Biochemist: The target is a methyl-accepting chemotaxis protein from Vibrio, possibly just one domain of it: VTANEVAKNEKGAEGADKEADDATKKGSVVVKESTESIKKLYERIDMAVEEVQGLESATANIETILKVINDIADHTNLLAQNAAIEAARAGQSGRGFAMVAEEDRKLAKRTQKSTTEIRR

The starting design is a 75-residue minibinder: SAAEELAEVARRLAEADEELAILIARDAELSAAGPNLSPGQREELREQRDDIERLSRRQSELYRELDDIFERISS

The predicted pose of the binder on its target:
């Protein structure tokens, strides 16, 4: 093994470490933004609940609640994607929650389809 | 009413999403420290991953509850 080959191997290893560090930073930012989004969804749900409770008739704005449910499902899909990334990093110890995260993703997608069909 | 049932399930879904987001963020932070984790921290990480699994199953149950409500609205 020549000195050039050793230097290339060291640069390759450094490149892999940097890419892993960058992926970790990006994952942390996405989760933080997701947490902020959930807090805003809490506020919107509370307002939607208050609007429904303040209406005298059963024309309570189901459409408003369906829009909120769609937003929650979008967020669940994002969480499932982040969970899949972390499960892959965890290897075998993450397989359990990777399977459950995929199930959540499928259910969220089906929920969004159902809300679209009801709104028509 | 159906509107009240939908709103309550939505609130429970949002609560589950918030808890999952926190746990997944913590999992990402601990995983980034991987080689430097103590044996006690590794056990804590394993327990948190079990919690993520449990909360995801609860969230799946809530989505199925939404399906039931949607069926009643559509009939």
């Amino acid at each position: 093994v020549t000195a050039n080959e050793v230097a290339k191997n060291e640069k390759g290893a450094e490149g892999a470490d940097k890419e892993a560090d960058d992926a970790t930073k990006k994952g942390s930012v996405v989760v933080k933004e997701s947490t902020e989004s959930i807090k805003k969804l809490y506020e919107r749900i509370d307002m939607a609940v208050e609007e429904v409770q303040g209406l005298e008739s059963a024309t309570a704005n189901i459409e408003t609640i369906l829009k909120v449910i769609n937003d929650i499902a979008d967020h669940t899909n994002l969480l499932a994607q982040n969970a899949a990334i972390e499960a892959a990093r965890a290897g075998q110890s993450g397989r359990g929650f990777a399977m459950v995260a995929e199930e959540d993703r499928k259910l969220a997608k089906r929920t969004q389809k159902s809300t679209t069909e009801i709104r028509r | 009413s159906a509107a009240e049932e939908l709103a309550e399930v939505a609130r429970r879904l949002a609560e589950a999403d918030e808890e999952l987001a926190i746990l997944i963020a913590r999992d990402a932070e601990l995983s980034a420290a991987g080689p430097n984790l103590s044996p006690g921290q590794r056990e804590e990480l394993r327990e948190q991953r079990d919690d993520i699994e449990r909360l995801s199953r609860r969230q799946s149950e809530l989505y199925r509850e939404l399906d039931d409500i949607f069926e009643r609205i559509s009939s």

How does it sit?

Structural biologist: Two binder helices lie against the target's helices. The first runs along target Ile65, Ile69, Ile72 and Leu79, while the second reaches from target Phe97 past Val100 and Leu107 to Ile118. These structures and all the binding effects, however believable, are computed rather than measured.

Biochemist: Binder Ala28 rests against target Glu86. Binder Tyr63 nestles among target Ala73, Thr76, Leu107, Ala108 and Thr111, hydrogen-bonding to Thr76. Would A28L/Y63K make the binder better?

Structural biologist: Probably not; it looks far worse, and no reliable binding arrangement emerges. Trading an aromatic ring for a charge in that largely nonpolar pocket is a likely cause, though Leu28 may contribute.

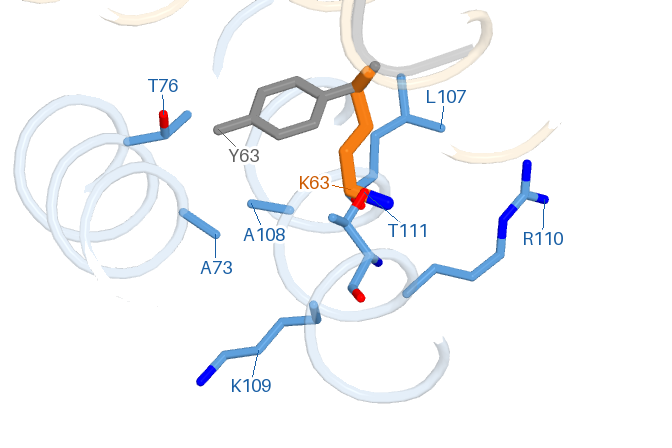
Y63K overlaid on the earlier pose, with the old side chain gray, the new one orange and target residues, including Thr76, Leu107 and Thr111, blue. Dashes in these pictures mark polar contacts in a single prediction; only those that persist from model to model count as bonds in the text.

Biochemist: Binder Arg11 only grazes target Tyr42, Ile45 and Asp46. Weaker or stronger: the binder with R11Y?

Structural biologist: Neither, by prediction. The tyrosine meets target Ile45 and Val49 and hydrogen-bonds to Asp46, but contacts elsewhere disappear, perhaps cancelling the gain.

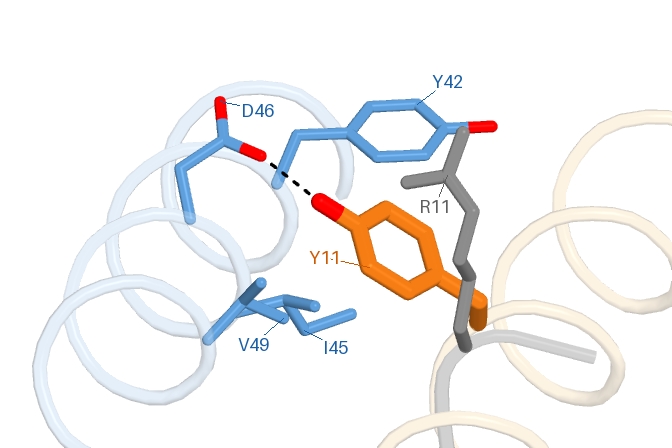
R11Y with target Tyr42, Ile45, Asp46 and Val49.

Biochemist: Binder Ile52 leans on target Phe97. Does I52L reduce binding?

Structural biologist: No, predicted binding holds. Leucine covers the same ring, suggesting that either greasy shape serves.

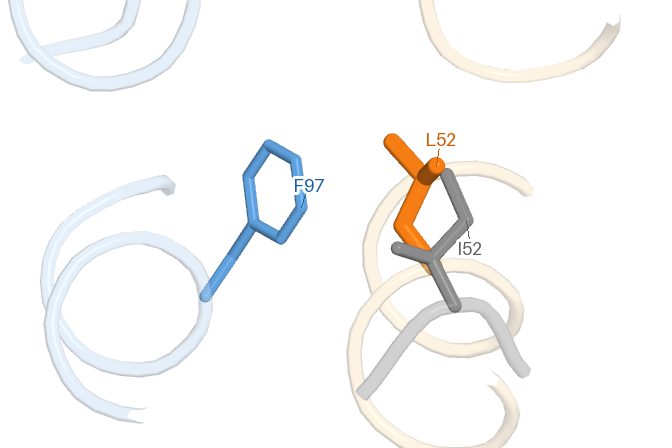
I52L with target Phe97.

Biochemist: Binder Asp27 lies near target Glu86, another negative charge. Would D27H make the binder better?

Structural biologist: Probably, yes. Histidine hydrogen-bonds to Glu86 and touches target Phe97, and binder Ser31 also bonds to Glu86. Exchanging repulsion for a polar partnership is the likely benefit. This mutant becomes the current lead.

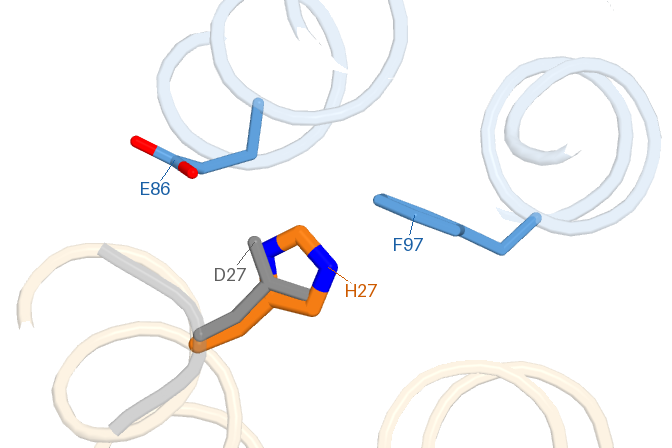
D27H with target Glu86 and Phe97.

Biochemist: Binder Ile22 has no consistent partner on the target. Weaker or stronger with I22E?

Structural biologist: Neither, in the model. Glutamate just brushes target Lys39, apparently too lightly for the opposite charges to matter.

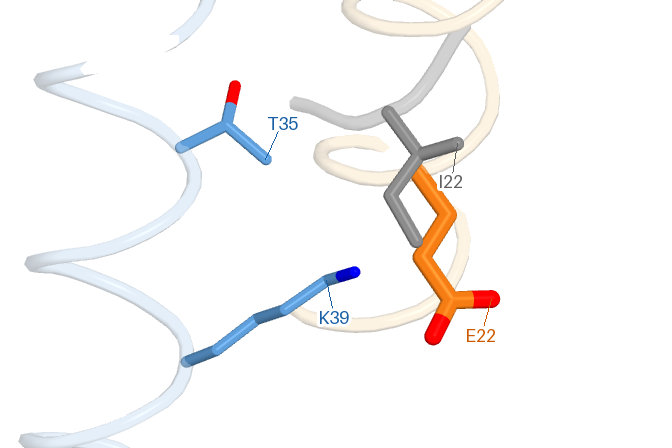
I22E with target Thr35 and Lys39.

Biochemist: On the binder's second helix, Phe70 sits among target Leu66, Thr111, Ser114, Thr115 and Ile118, and binder Ser74 skims that isoleucine. Does F70R/S74A reduce binding?

Structural biologist: Yes, predicted binding falls sharply. The arginine scarcely reaches target Leu66 and Ser114, and the alanine has no lasting contact. Losing the ring that bridges two target helices probably matters most, although the replacements come together.

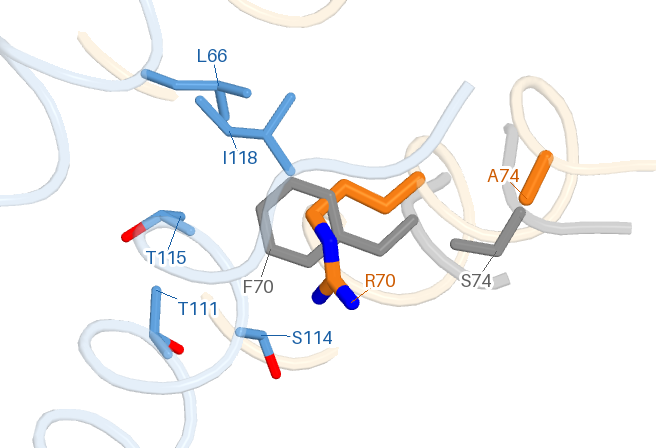
F70R/S74A with target Leu66, Thr111, Ser114, Thr115 and Ile118.

Biochemist: Binder Ala2 has no regular contact, binder Asp17 touches target Ile72 and hydrogen-bonds to Thr76, and binder Ser60 bonds to target Asp104. Would A2D/D17N/S60I improve things?

Structural biologist: Probably, yes. Asp2 hardly meets target Ile62. Asn17 keeps the bond to target Thr76, adds one to the backbone of Ile72 and touches Leu79. Ile60 fits against target Glu103, Asp104 and Leu107. An amide can donate hydrogen bonds where a carboxylate cannot, and isoleucine buries more surface than serine, so either could explain the gain. All three enter the current lead, even though binder His27 loses its contact with target Phe97.

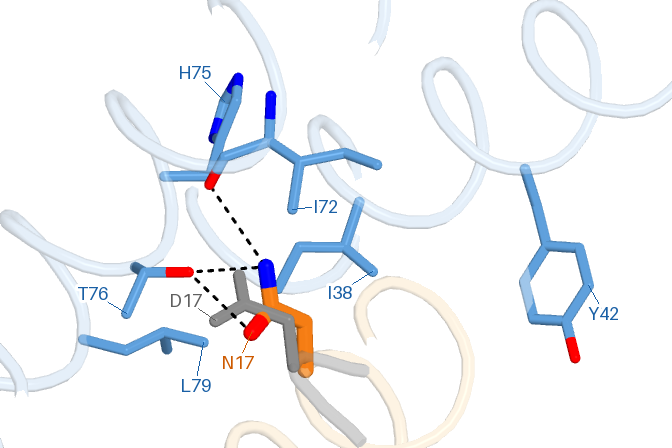
D17N with target Ile72, His75, Thr76 and Leu79.

Biochemist: Binder Leu20 grazes target Leu79, binder Ile24 lies on target Leu79, Asn82 and Ala83, and binder Ala28 meets target Glu86. Weaker or stronger: the L20F/I24T/A28N mutant?

Structural biologist: Weaker, the prediction says. Phe20 reaches target Leu79 and Ala83, and Asn28 stays against target Glu86, but Thr24 leaves its patch and only brushes target Ile38. Threonine may be too small and polar there, though its effect isn't isolated.

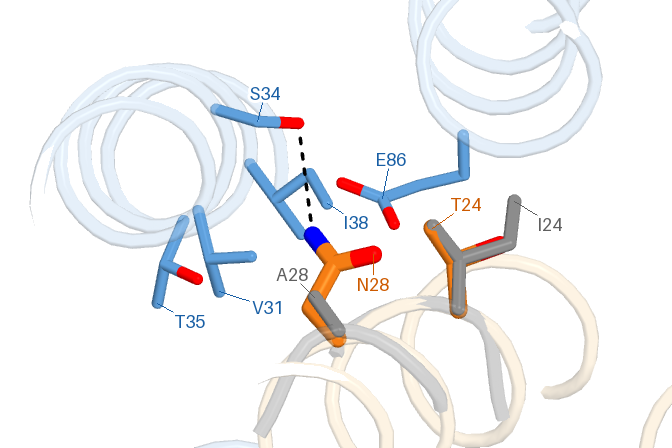
I24T/A28N, with the old binder overlaid on the new pose, near target Val31, Ile38 and Glu86.

Biochemist: Binder Asp67 forms a salt bridge with target Arg110. Does D67E reduce binding?

Structural biologist: No, it is expected to hold. The longer acid hydrogen-bonds to target Ser114 instead, so that bridge seems replaceable.

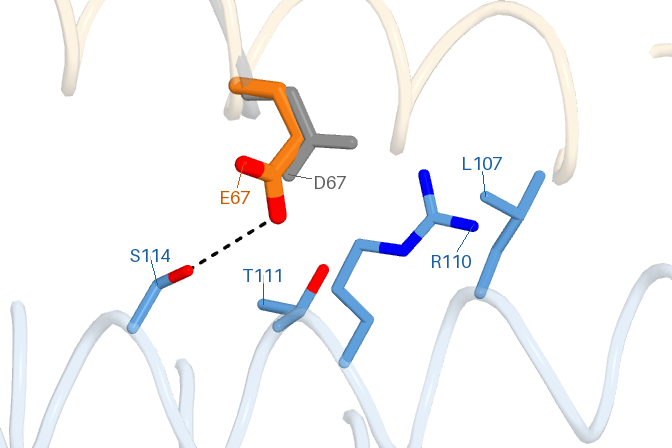
D67E with target Arg110 and Ser114.

Biochemist: Binder Ala3 contacts target Asn61 and Ile62, while binder Ala21 skims target Thr35, Ile38 and Leu79. Would A3L/A21G make a better binder?

Structural biologist: Probably not; it looks unchanged. Leucine adds target Ile65, glycine only grazes target Leu79, and binder Glu18 loses target Tyr42. Glycine's tendency to loosen helices might offset any extra packing.

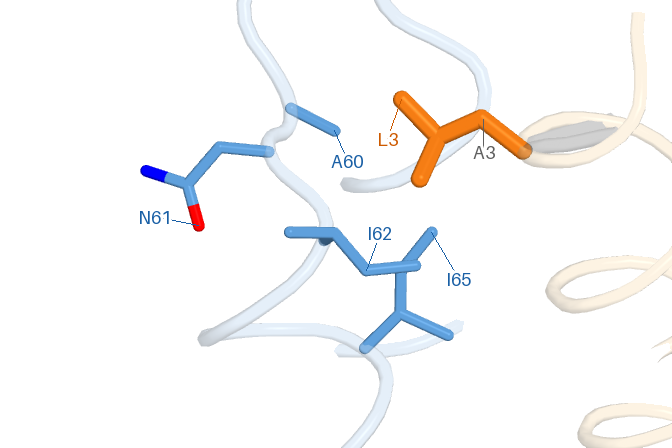
A3L, with the old binder overlaid on the new pose, near target Asn61, Ile62 and Ile65.

Biochemist: Binder Leu13 lightly touches target Ile72, and the binder's own Leu66 rests on target Ile69. Weaker or stronger with L13F/L66A?

Structural biologist: Much weaker in the prediction, with no dependable placement on the target. Phenylalanine might crowd the interface while alanine leaves a hollow, but there are no trustworthy contacts to settle it.

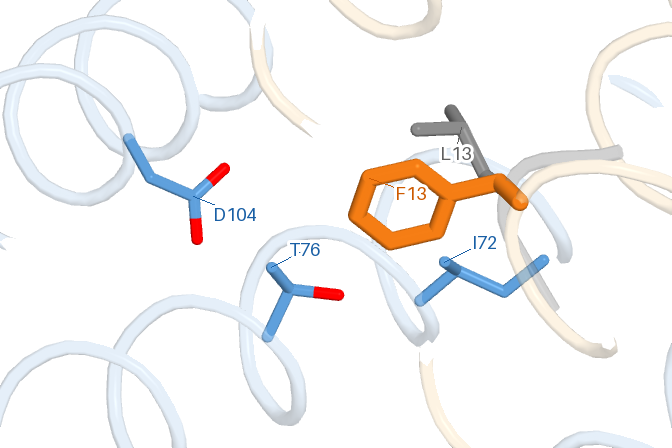
L13F with target Ile72, Thr76 and Asp104.

Biochemist: Back to binder Ala3, beside target Asn61 and Ile62. Does A3Y reduce binding?

Structural biologist: No, modelled binding holds. Tyrosine touches only target Ile62. This end of the helix seems to accept bulk without rewarding it.

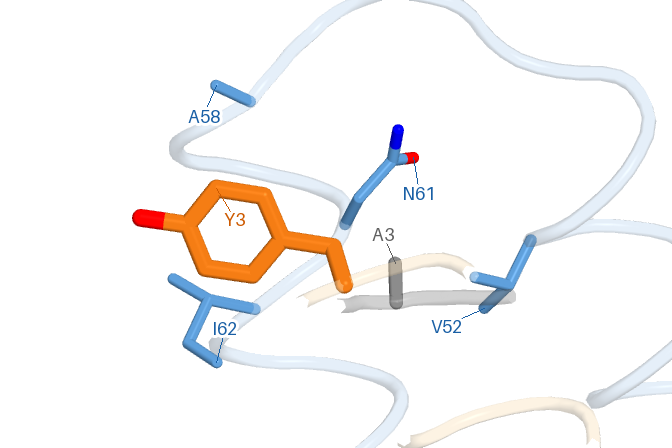
A3Y with target Val52, Ala58, Asn61 and Ile62.

Biochemist: Binder Leu13 grazes target Ile72, and binder Ile60 lies against target Glu103, Asp104 and Leu107. Would L13W/I60R make the binder better?

Structural biologist: Probably not; it looks far worse, and the binder finds no convincing position. Both mutants with an aromatic at 13 fare badly, hinting at limited room, but each carries another replacement. Here arginine could also spoil the packing at 60, despite the nearby acids.

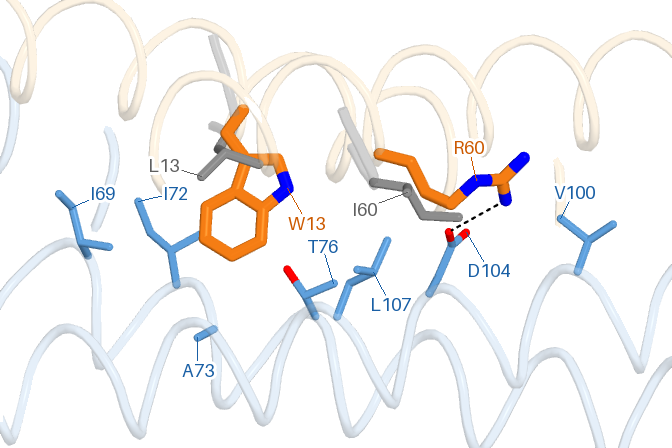
L13W/I60R with target Ile69, Ile72, Asp104 and Leu107.

Biochemist: Binder Tyr63 still occupies the pocket around target Thr76 and Leu107, and binder Leu66 covers target Ile69. Weaker or stronger: the binder with Y63K/L66R?

Structural biologist: Far weaker, by prediction, with no credible bound structure. Burying charges against nonpolar surface is costly, which would fit both mutants containing Y63K, though neither tests it alone.

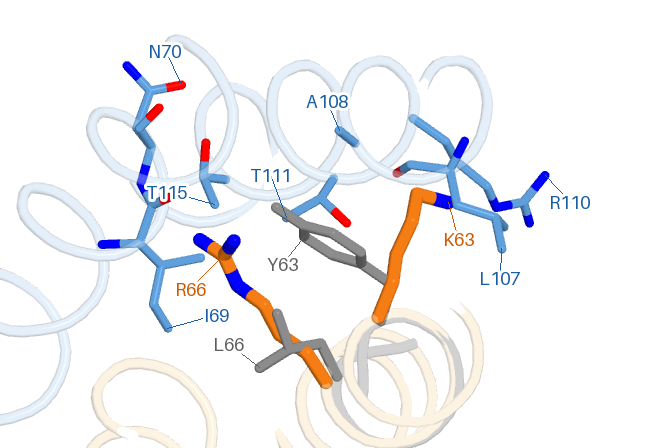
Y63K/L66R overlaid on the earlier pose, near target Ile69, Leu107 and Thr111.

Biochemist: Binder Ile24 contacts target Leu79, Asn82 and Ala83, and binder Ser56 touches target Val100. Does I24L/S56F reduce binding?

Structural biologist: No, it increases predicted binding. Leu24 retains target Leu79 and Ala83, while Phe56 spreads across target Ala80, Ala83, Val100, Ala101 and Asp104. Binder Tyr63 now reaches that aspartate too. The small alanines plausibly leave room for a ring, making Phe56 the likelier contributor, though the pair isn't separated. Both join the current lead.

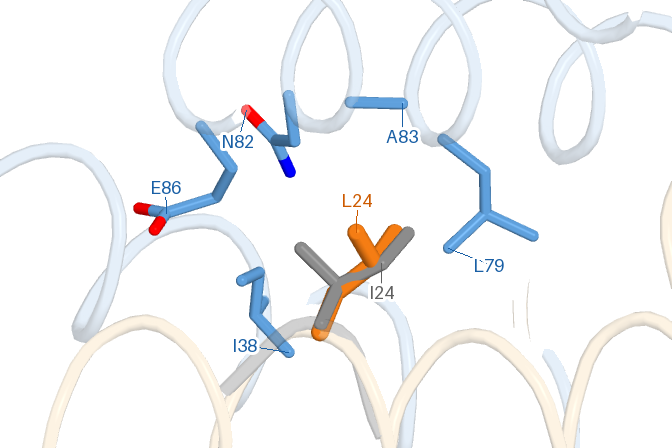
I24L, with the old binder overlaid on the new pose, near target Leu79, Asn82 and Ala83.

Biochemist: Binder Ala21 just reaches target Leu79, while binder Ile22 and Ile73 lack stable contacts. Would A21L/I22L/I73M make it better?

Structural biologist: Probably not; it looks unchanged. Leu21 meets target Val31, Ser34, Thr35, Ile38 and Leu79, Met73 finds target Ile62, and binder Leu22 stays free. The contacts don't explain why this added packing brings no gain.

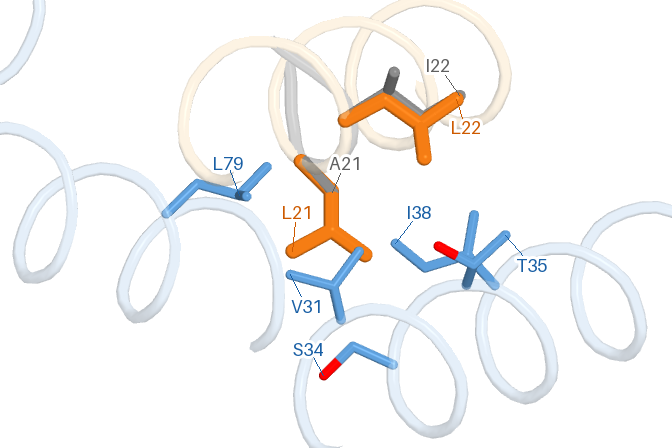
A21L/I22L, with the old binder overlaid on the new pose, near target Val31, Thr35, Ile38 and Leu79.

Biochemist: Binder Ala10 sits on target Ile69, and binder Glu15 now has no regular partner. Weaker or stronger with A10S/E15M?

Structural biologist: Neither, as computed. Serine touches target Val52 instead, and methionine brushes target Val49. Other contacts appear, including binder Phe70 with target Ile69, suggesting a rearrangement without net benefit.

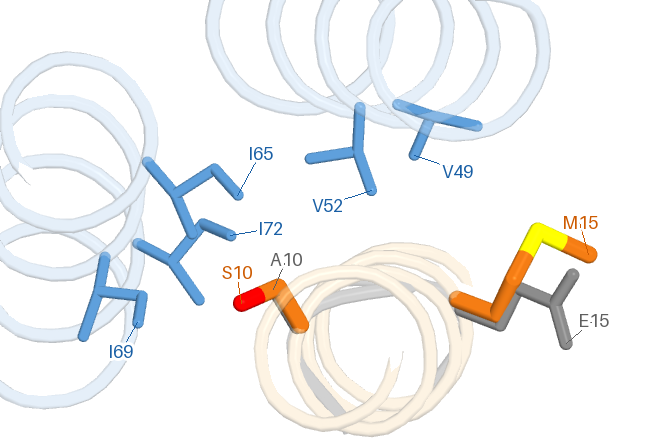
A10S/E15M with target Val49, Val52 and Ile69.

Biochemist: Which design comes out best overall?

Structural biologist: The one carrying A2D/D17N/I24L/D27H/S56F/S60I, predicted to be far better than the start and to have a confidently placed interface: SDAEELAEVARRLAEANEELAILLARHAELSAAGPNLSPGQREELREQRDDIERLFRRQIELYRELDDIFERISS

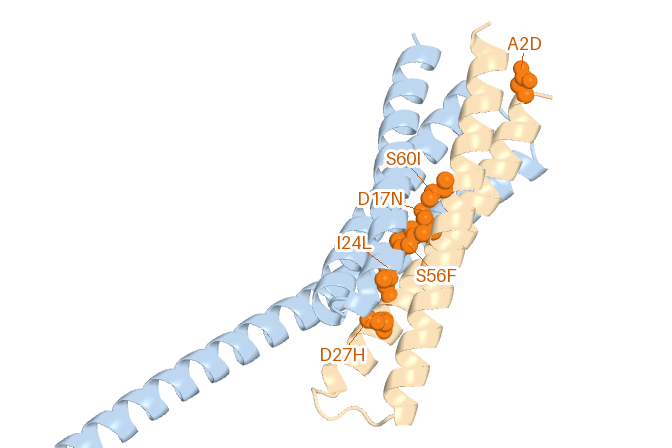
The final complex, with the target pale blue, the binder pale orange and the side chains that differ from the start as orange spheres.

Biochemist: So what does this target want from a binder?

Structural biologist: The predictions favor a row of large, mostly nonpolar side chains on the binder's second helix: Phe56 over target Ala80, Ala83 and Val100; Ile60 against target Leu107; Tyr63 in its pocket, bonded to target Thr76; and Phe70 between target Leu66 and Ile118. Binder Leu66 covers target Ile69, and either isoleucine or leucine at 52 suits target Phe97.

On the first helix, they favor an aliphatic residue at 24 against target Leu79 and Ala83, along with matched polar partners: His27 for target Glu86, and Asn17 for target Thr76 and the Ile72 backbone. Of the retained replacements, only D27H shows its benefit alone.

Biochemist: And what should a designer avoid?

Structural biologist: The predictions disfavor an acid at binder position 27. With less certainty, because the replacements come in groups, they also argue against positive charges at 60, 63, 66 and 70, aromatics at 13, and small side chains at 24 or 66. Extra packing from positions 3, 11 and 21 brings no evident gain. What they favor is filling the central groove between the target's helices while satisfying the polar groups along it.